# Side-chain changes in a minibinder for an Lrp/AsnC family regulator

The target was an Lrp/AsnC family transcriptional regulator from Streptomyces.

Target sequence: MTSVEPAQRVGLTTGPCLRRVQRLEADGVIRGYRAVVDPTAVGRSFEVLIDLSLEAQDAETVERFEQILAQAGEVIELRRLFGSPDYFVRVAVTDLAAYETFLSRHVMTIPRIKNVTSHFTMKTVKPA

Starting binder sequence: GPRFRFGGFDSYEELIERLARELGSPESLARMRAAYAEMRDEVDDLYNLSAQFRLMRRFQEILAA

Folding the sequences together gives this model.
């Protein structure tokens, strides 16, 4: 299944459009496709932005921490930053209680985390 | 474990004032101040995650009323 827009009719062709899309994909300009869904419909209406600071770390501890968070379904963005804080995390859950559960299960148990700061979103002015 | 805080504010007094102004009323301001005063020692302990979440849940209840 390769065609994005299979609109073929007698006397018309989508060949030039398809070749243009395929070139963008081959060039890496189009890196993929995704659906944009209503967050409430999938239980993700409550977003929290998290700053994490780690104590002094060895490479193994950092790698394990990143793997744990990257695999957590609640984490929708994870960035390692230069400077302070060490990490920025975007989490989406159902409510405050679910967020506390997420922290207790996945963050507060990780060795060498020094500080956790949570920022709640009051309003999304421009969505990602 | 790590220290935990809600960010964006220098103190719970500041947080309470902003919540009351933006989402609440003079009534909710008084109730949130009372709740914080009741729990201050527990909540100001940044190693006490559950106390901070209990206060925030109480604020949600006050603001929803």
């Amino acid at each position: 299944m390769t065609s994005v827009e299979p609109a073929q009719r007698v006397g018309l062709t989508t060949g030039p459009c398809l070749r243009r899309v395929q070139r963008l994909e081959a060039d890496g300009v189009i890196r993929g496709y995704r659906a944009v869904v209503d967050p409430t419909a999938v239980g993700r209406s409550f977003e929290v932005l998290i700053d994490l600071s780690l104590e002094a770390q060895d490479a193994e501890t950092v790698e394990r921490f990143e793997q744990i968070l990257a695999q957590a379904g609640e984490v929708i963005e994870l960035r390692r930053l230069f400077g302070s804080p060490d990490y920025f995390v975007r989490v989406a859950v159902t409510d405050l209680a679910a967020y506390e559960t997420f922290l207790s299960r996945h963050v507060m148990t990780i060795p060498r985390i020094k500080n956790v700061t949570s920022h709640f979103t009051m309003k999304t002015v421009k969505p990602a | 474990g790590p220290r935990f805080r809600f960010g964006g504010f220098d103190s719970y007094e500041e947080l309470i004032e902003r919540l009351a102004r933006e989402l609440g009323s003079p009534e909710s301001l008084a109730r949130m101040r009372a709740a914080y005063a009741e729990m201050r020692d527990e909540v100001d302990d940044l190693y006490n995650l559950s106390a901070q979440f209990r206060l925030m849940r109480r604020f949600q209840e006050i603001l929803a009323a």

Every structure and every effect on binding described here came from computation, not from experiment.

## Design 1: Arg57Lys

In terms of predicted binding, Arg57Lys was a step backward from the starting binder, which served as the reference. Arg57, in the binder's third helix, had only grazed target Leu96 and Ala97, and lysine kept just the marginal contact with Leu96. Lysine preserves the positive charge but lacks arginine's broad guanidinium group. So small a change in contacts did not clearly explain the loss, and the mutation was discarded.

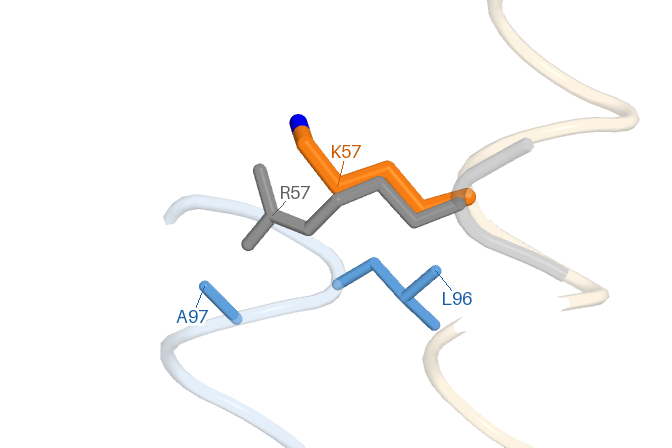
Arg57Lys beside target Leu96 and Ala97, with the old side chain in gray, the new one in orange and target residues in blue. These views use one predicted model apiece and draw its polar contacts as dashes; the discussion ignores those that don't recur across predictions.

## Design 2: Phe4Ile and Gly7Ala

The Phe4Ile and Gly7Ala variant was one to drop, predicted to bind far worse than the reference. Phe4, in the binder's strand, had rested against target Leu103, Val116 and Ser118, while Gly7 in the following loop had formed a backbone hydrogen bond with Ser118. The variant had no reliable bound position. Isoleucine may have fitted the ring's space poorly, or alanine may have restricted a backbone shape open to glycine, but the effects could not be separated.

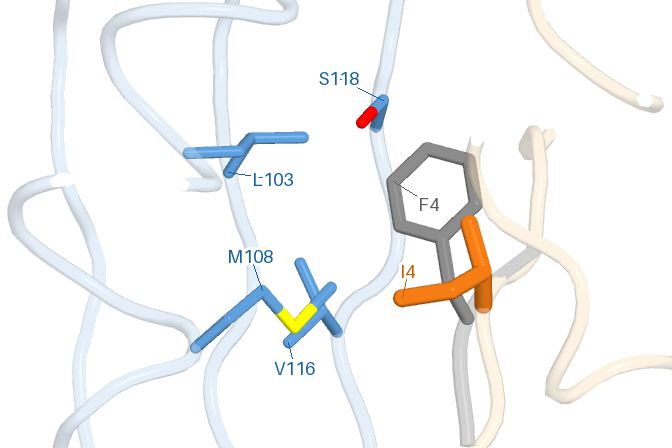
Phe4Ile with target Leu103, Met108, Val116 and Ser118.

## Design 3: Gly8Thr and Met56Arg

Gly8Thr with Met56Arg was predicted to render the binder far less potent than the reference. The binder's loop residue Gly8 had merely brushed target His119, whereas Met56 in the third helix had lain against target Leu96 and Phe120. No dependable complex emerged. Placing a charge against those hydrophobic side chains was a plausible cause, although losing the flexible glycine may also have mattered.

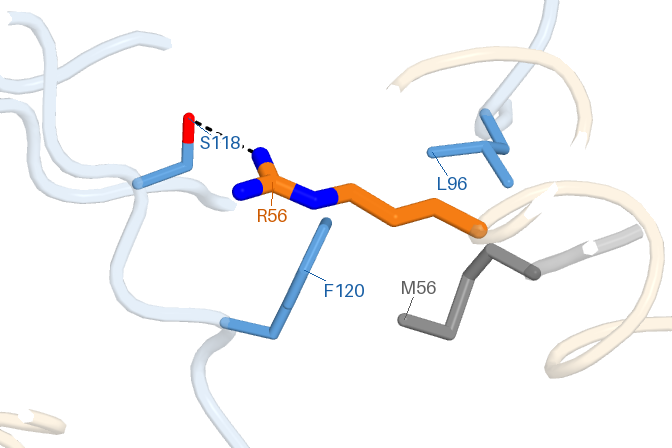
Met56Arg near target Leu96, Ser118 and Phe120.

## Design 4: Phe4Tyr and Arg5Gly

The binder bearing Phe4Tyr and Arg5Gly was expected to stick to the target less well than the reference. Its Tyr4 still met target Leu103 and Val116 but exchanged Ser118 for Met108. Its Gly5 kept the backbone hydrogen bonds to target Val116 and Ser118 while losing arginine's contact with Thr117. Elsewhere, binder Leu49 gained contact with target Glu100. Because the strands stayed paired, the cost may have come from the missing side chain, glycine's flexibility or the added tyrosine hydroxyl.

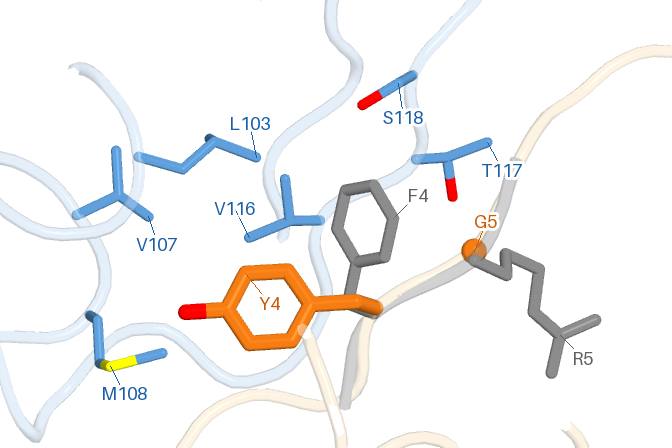
Phe4Tyr and Arg5Gly with target Leu103, Met108, Val116, Thr117 and Ser118.

## Design 5: Pro2Asp

Assessed for binding to the target, the Pro2Asp variant was computed to bind less strongly than the reference. Pro2, just before the binder's strand, had nestled among target Met108, Ile113 and Val116. Aspartate left that hydrophobic patch and only skimmed target Lys114 and Asn115, probably because a carboxylate is costly to remove from water. A new salt bridge between binder Arg57 and target Glu100 did not make up the difference.

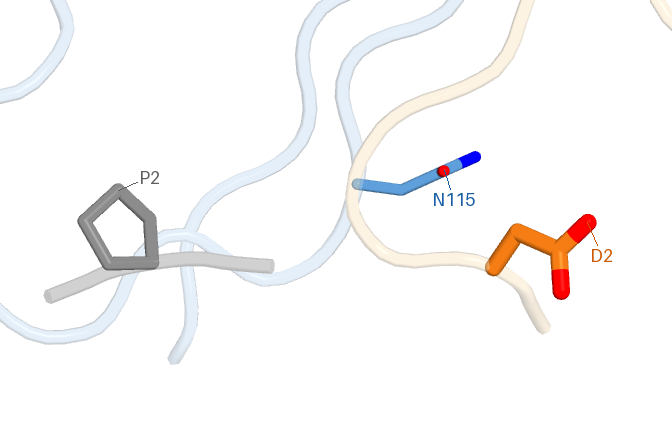
Pro2Asp near target Asn115, with the old binder superimposed on the new pose.

## Design 6: Leu23Asn

Per the model, binding after Leu23Asn moved upward relative to the reference. Leu23, in the binder's first helix, had made only slight contact with target Met122, and the polar asparagine made no lasting target contact. Elsewhere, binder Phe4 gained contact with target Met108, and binder Arg57 formed a salt bridge with target Glu100.

The benefit was therefore probably indirect, perhaps a small adjustment in how the binder sat. The same salt bridge had accompanied a loss in design 5, so it was no guarantee of improvement. Leu23Asn was carried forward in the new reference.

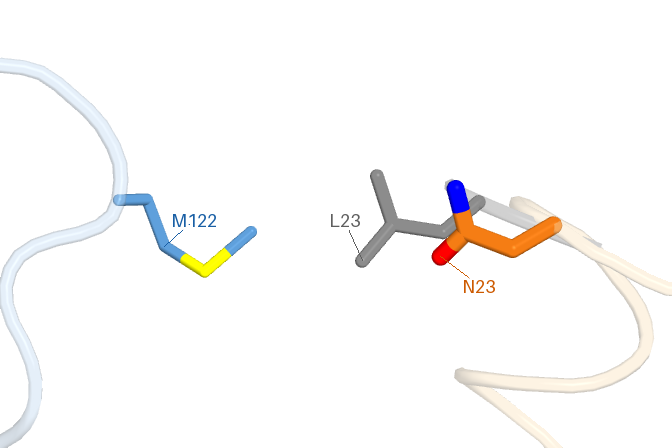
Leu23Asn and target Met122.

## Design 7: Phe6Ala

For predicted binding, Phe6Ala was a large step backward from the reference. Phe6, in the binder's strand, had leaned on target Ser118 and Phe120, and without its ring the binder could not be placed with confidence. As a lone mutation, this pointed directly to the side chain: a methyl group presumably could not replace the broad aromatic surface offered to target Phe120.

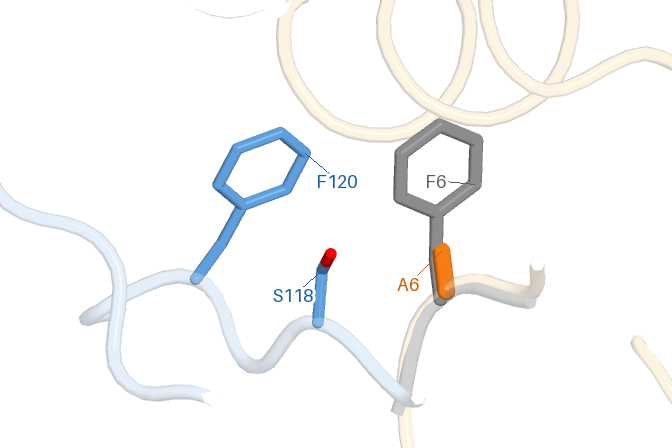
Phe6Ala opposite target Ser118 and Phe120.

## Design 8: Ala34Arg

The Ala34Arg variant brought no real gain or loss in predicted binding. Position 34, in the binder's second helix, had no persistent contact with the target as either alanine or arginine, which probably explained its tolerance of a long, charged side chain. Binder Met56 lost its contact with target Phe120 without an evident penalty. The reference was unchanged.

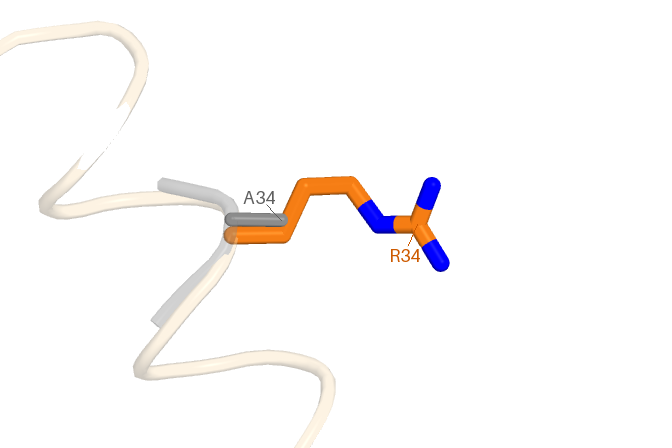
Ala34Arg, with no target residue near enough to be shown.

## Design 9: Arg3Thr and Phe4His

Arg3Thr with Phe4His was predicted to make the binder more potent than the reference. In the binder's strand, Thr3 preserved arginine's backbone hydrogen bonds to target Lys114 and Val116, along with a hydrogen bond to Asn115. Binder His4 stayed against target Val116, gave up phenylalanine's contacts with Leu103 and Met108, and formed a hydrogen bond to Ser118. Target Met108 gained contact with binder Pro2 and lost it with binder Leu49, while binder Met56 settled against target Leu96.

Histidine may have suited this partly polar site by combining a flat ring with hydrogen-bonding nitrogens, and threonine generally favors strands. Neither could be credited alone. Both joined Leu23Asn in the new reference.

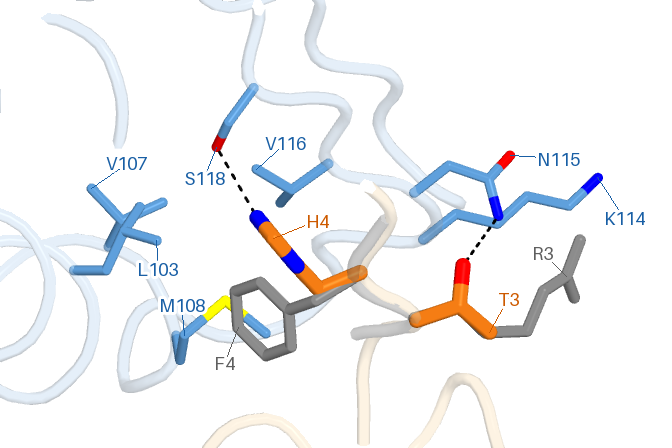
Arg3Thr and Phe4His with target Leu103, Met108, Lys114, Asn115, Val116 and Ser118.

## Design 10: Arg5Asp and Met56Arg

The binder carrying Arg5Asp and Met56Arg was modelled as sticking far worse than the reference. Its Arg5 had paired through the backbone with target Val116 and Ser118 and lain across Thr117, and its Met56 had touched target Leu96 and Phe120. No trustworthy arrangement was found for the variant. Met56Arg had now appeared in two large losses, consistent with a poorly tolerated charge, but never alone. Aspartate, a poor strand former, could also have contributed.

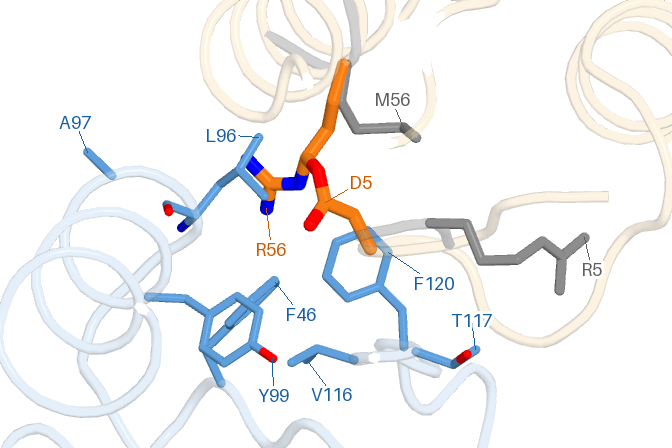
Arg5Asp and Met56Arg, overlaid on the earlier design's pose, with target residues including Leu96, Val116, Thr117 and Phe120.

## Design 11: Phe53Leu

When binding was computed for Phe53Leu, the variant bound far less strongly than the reference. Phe53, in the binder's third helix, had spanned Leu96, Tyr99, Glu100 and Leu103 on the target's helix. Leucine retained only Glu100, and binder Met56 also lost target Leu96. New contacts from binder Pro2 to target Lys114 and from binder Leu49 to target Met108 did not compensate. Hydrophobic character alone seemed insufficient here without the reach and flat face of the ring.

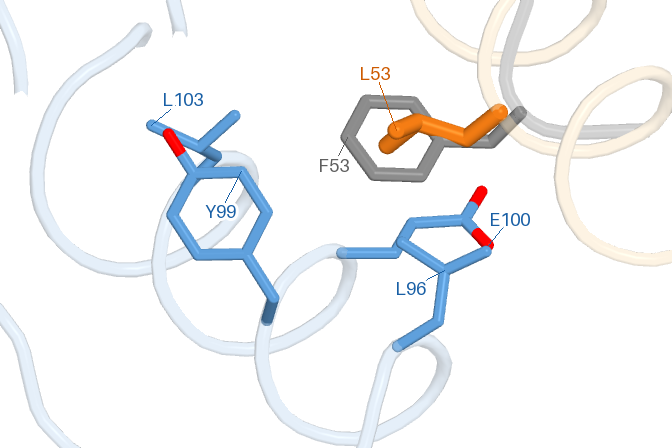
Phe53Leu among target Leu96, Tyr99, Glu100 and Leu103.

## Design 12: Ser50Glu and Phe53Leu

After Ser50Glu and Phe53Leu, modelled binding moved sharply downward from the reference. Position 50, in the binder's third helix, made only glancing contact with target Glu100 before and after. Binder Leu53 again held only Glu100, and binder Met56 and Gln60 lost contact with target Leu96. The new glutamate might have been repelled by target Glu100, but Phe53Leu alone had already sufficed for a large loss.

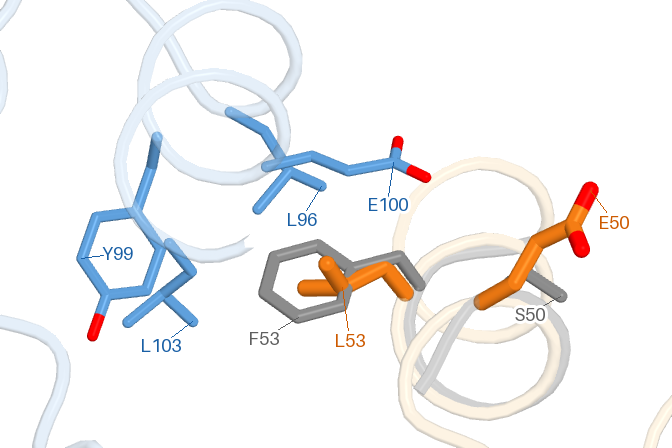
Ser50Glu and Phe53Leu with target Leu96, Tyr99, Glu100 and Leu103.

## Design 13: Arg5Leu and Leu49Ile

In terms of expected binding, Arg5Leu with Leu49Ile was a major setback from the reference. Binder Arg5 had run along target Val116, Thr117 and Ser118, and Leu49 in the third helix had rested on target Leu103. The variant's placement was too uncertain to give new contacts. Leucine removed a charge from the strand, and isoleucine brought branching next to the helix backbone, where it is less favorable. Either could have been responsible.

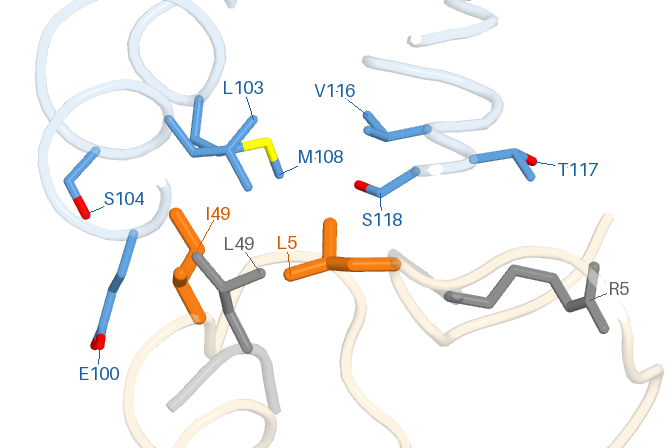
Arg5Leu and Leu49Ile with target residues including Leu103, Met108, Val116, Thr117 and Ser118.

## Design 14: Thr3Ala and Phe6Ala

The Thr3Ala and Phe6Ala variant was dropped, with predicted binding far below that of the reference. Binder Ala3 kept the backbone hydrogen bonds to target Lys114 and Val116 but lost the bond to Asn115. Binder Ala6 still reached target Phe120 but no longer Ser118, while binder Pro2 gained contacts with target Lys114 and Val116. Given design 7, the missing ring probably accounted for much of the loss. Backbone pairing apparently could not substitute for side-chain fit.

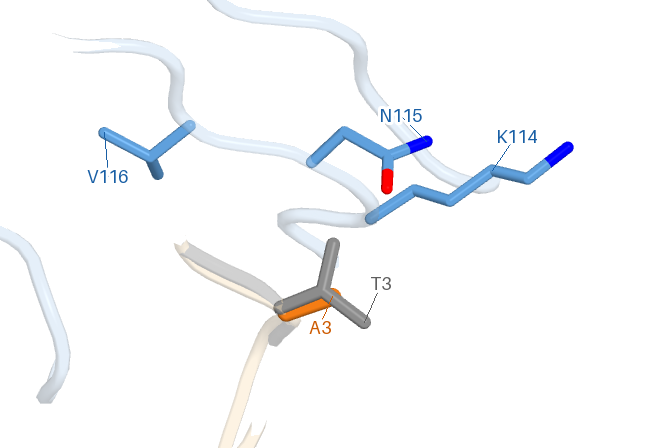
Thr3Ala alongside target Lys114, Asn115 and Val116.

## Design 15: Met56Gln

Met56Gln was expected to leave the binder much less potent than the reference. Binder Met56 had bridged target Leu96 and Phe120, and with glutamine no convincing complex was obtained. Glutamine is about as long as methionine but ends in a polar amide. This single mutation therefore suggested that the site needed a nonpolar side chain, in agreement with both designs containing Met56Arg.

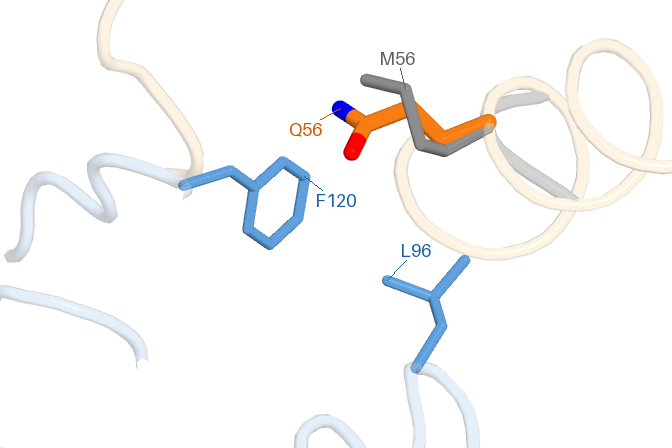
Met56Gln, placed onto the earlier design's pose, beside target Leu96 and Phe120.

## Design 16: Arg57Leu

The binder bearing Arg57Leu was predicted to stick about as well as the reference. Its Arg57 had been at the edge of contact with target Leu96, and leucine sat more snugly against that residue. The added hydrophobic contact brought no net benefit, so the mutation was not kept. A positive charge appeared unnecessary here, although why lysine had fared worse in the starting binder remained unexplained.

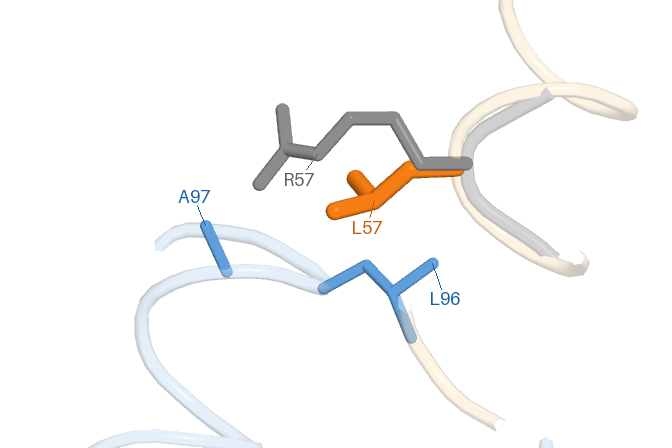
Arg57Leu next to target Leu96 and Ala97.

## Design 17: Pro2Ile and His4Ile

Evaluated against the target, the Pro2Ile and His4Ile variant was predicted to bind far more weakly than the reference. Binder Pro2 had fitted against target Met108 and Ile113, and binder His4 had touched target Val116 and hydrogen-bonded to Ser118. The variant had no well-defined binding mode. Isoleucine offers neither proline's rigidity nor histidine's polar ring, and either loss may have mattered. As in design 2, isoleucine at position 4 came with another mutation, so its share was unknown.

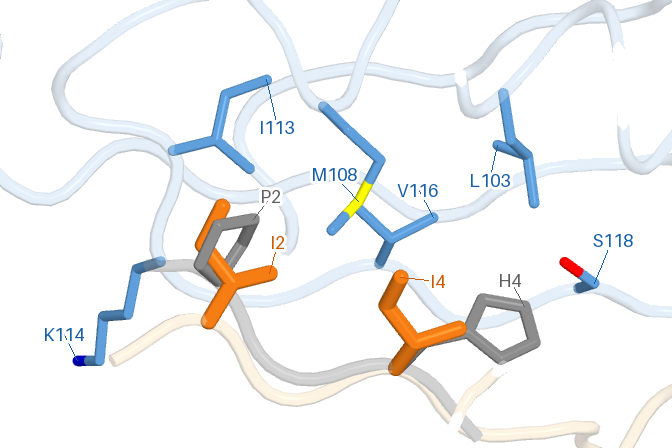
Pro2Ile and His4Ile with target Leu103, Met108, Ile113, Val116 and Ser118.

## Design 18: Arg5Val and Phe53Tyr

According to the model, binding after Arg5Val and Phe53Tyr fell far below that of the reference. Binder Arg5 had paired with the target's strand and covered Thr117, while binder Phe53 had engaged target Leu96, Tyr99, Glu100 and Leu103. No reliable pose remained. Tyrosine's hydroxyl may have been hard to accommodate against that largely nonpolar surface, but replacing the long arginine with valine was also a possible cause.

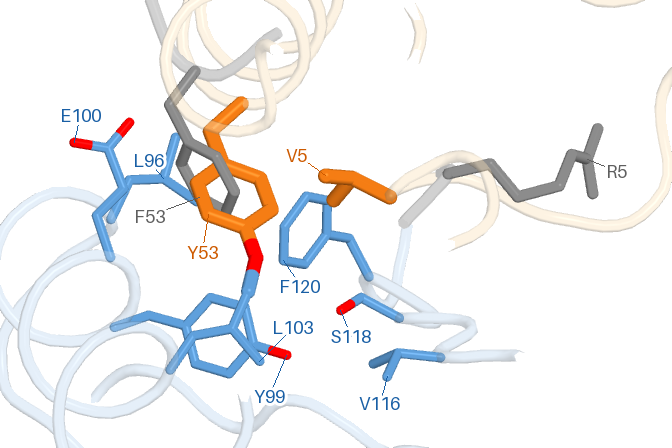
Arg5Val and Phe53Tyr with target residues including Leu96, Tyr99, Glu100, Leu103, Val116 and Ser118.

## Design 19: Phe53Asp and Arg57Lys

In computed binding, Phe53Asp with Arg57Lys was a long step backward from the reference. Binder Phe53 had covered the target's helix from Leu96 to Leu103, whereas binder Arg57 had scarcely reached Leu96. The variant could not be positioned reliably. Aspartate removed the ring and introduced a negative charge at a position that had faced hydrophobic residues and target Glu100. It was the likelier main cause, although Arg57Lys had also been unfavorable alone.

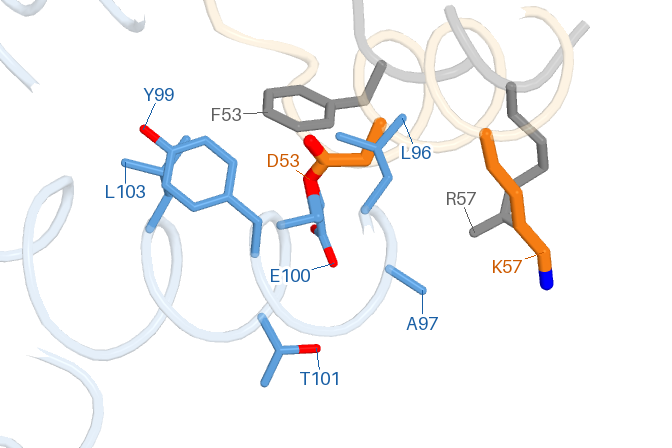
Phe53Asp and Arg57Lys with target Leu96, Ala97, Tyr99, Glu100 and Leu103.

## The final binder and what the target favored

The best binder was design 9, which carried Arg3Thr, Phe4His and Leu23Asn. It was predicted to bind far better than the starting binder, and its interface was modelled with confidence.

Final binder sequence: GPTHRFGGFDSYEELIERLARENGSPESLARMRAAYAEMRDEVDDLYNLSAQFRLMRRFQEILAA

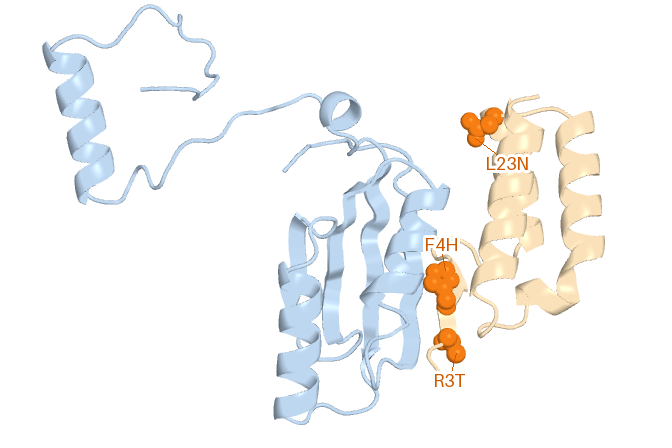
The final complex, with the target in pale blue, the binder in pale orange and side chains that differ from the start as orange spheres.

The predictions favored a binder whose residues 3, 5 and 7 paired through the backbone with the target's strand at Lys114, Val116 and Ser118. Along that stretch, they favored proline at binder position 2 against target Met108 and Ile113, and a phenylalanine ring at position 6 against target Ser118 and Phe120. Binder Thr3 and His4 were preferred as a pair, with hydrogen bonds to target Asn115 and Ser118, respectively. Every replacement of binder Arg5 accompanied a loss, though none was tested alone.

In the binder's third helix, the predictions favored the aromatic Phe53 against target Leu96, Tyr99, Glu100 and Leu103, and the nonpolar Met56 against target Leu96 and Phe120, flanked by binder Leu49 and Gln60. Outside this core, asparagine was preferred to leucine at binder position 23, while position 34 tolerated arginine and position 57 tolerated leucine. The changes they most clearly argued against were aspartate at position 2, lysine at 57, a polar side chain at 56, and removal of the aromatic ring at 6 or 53.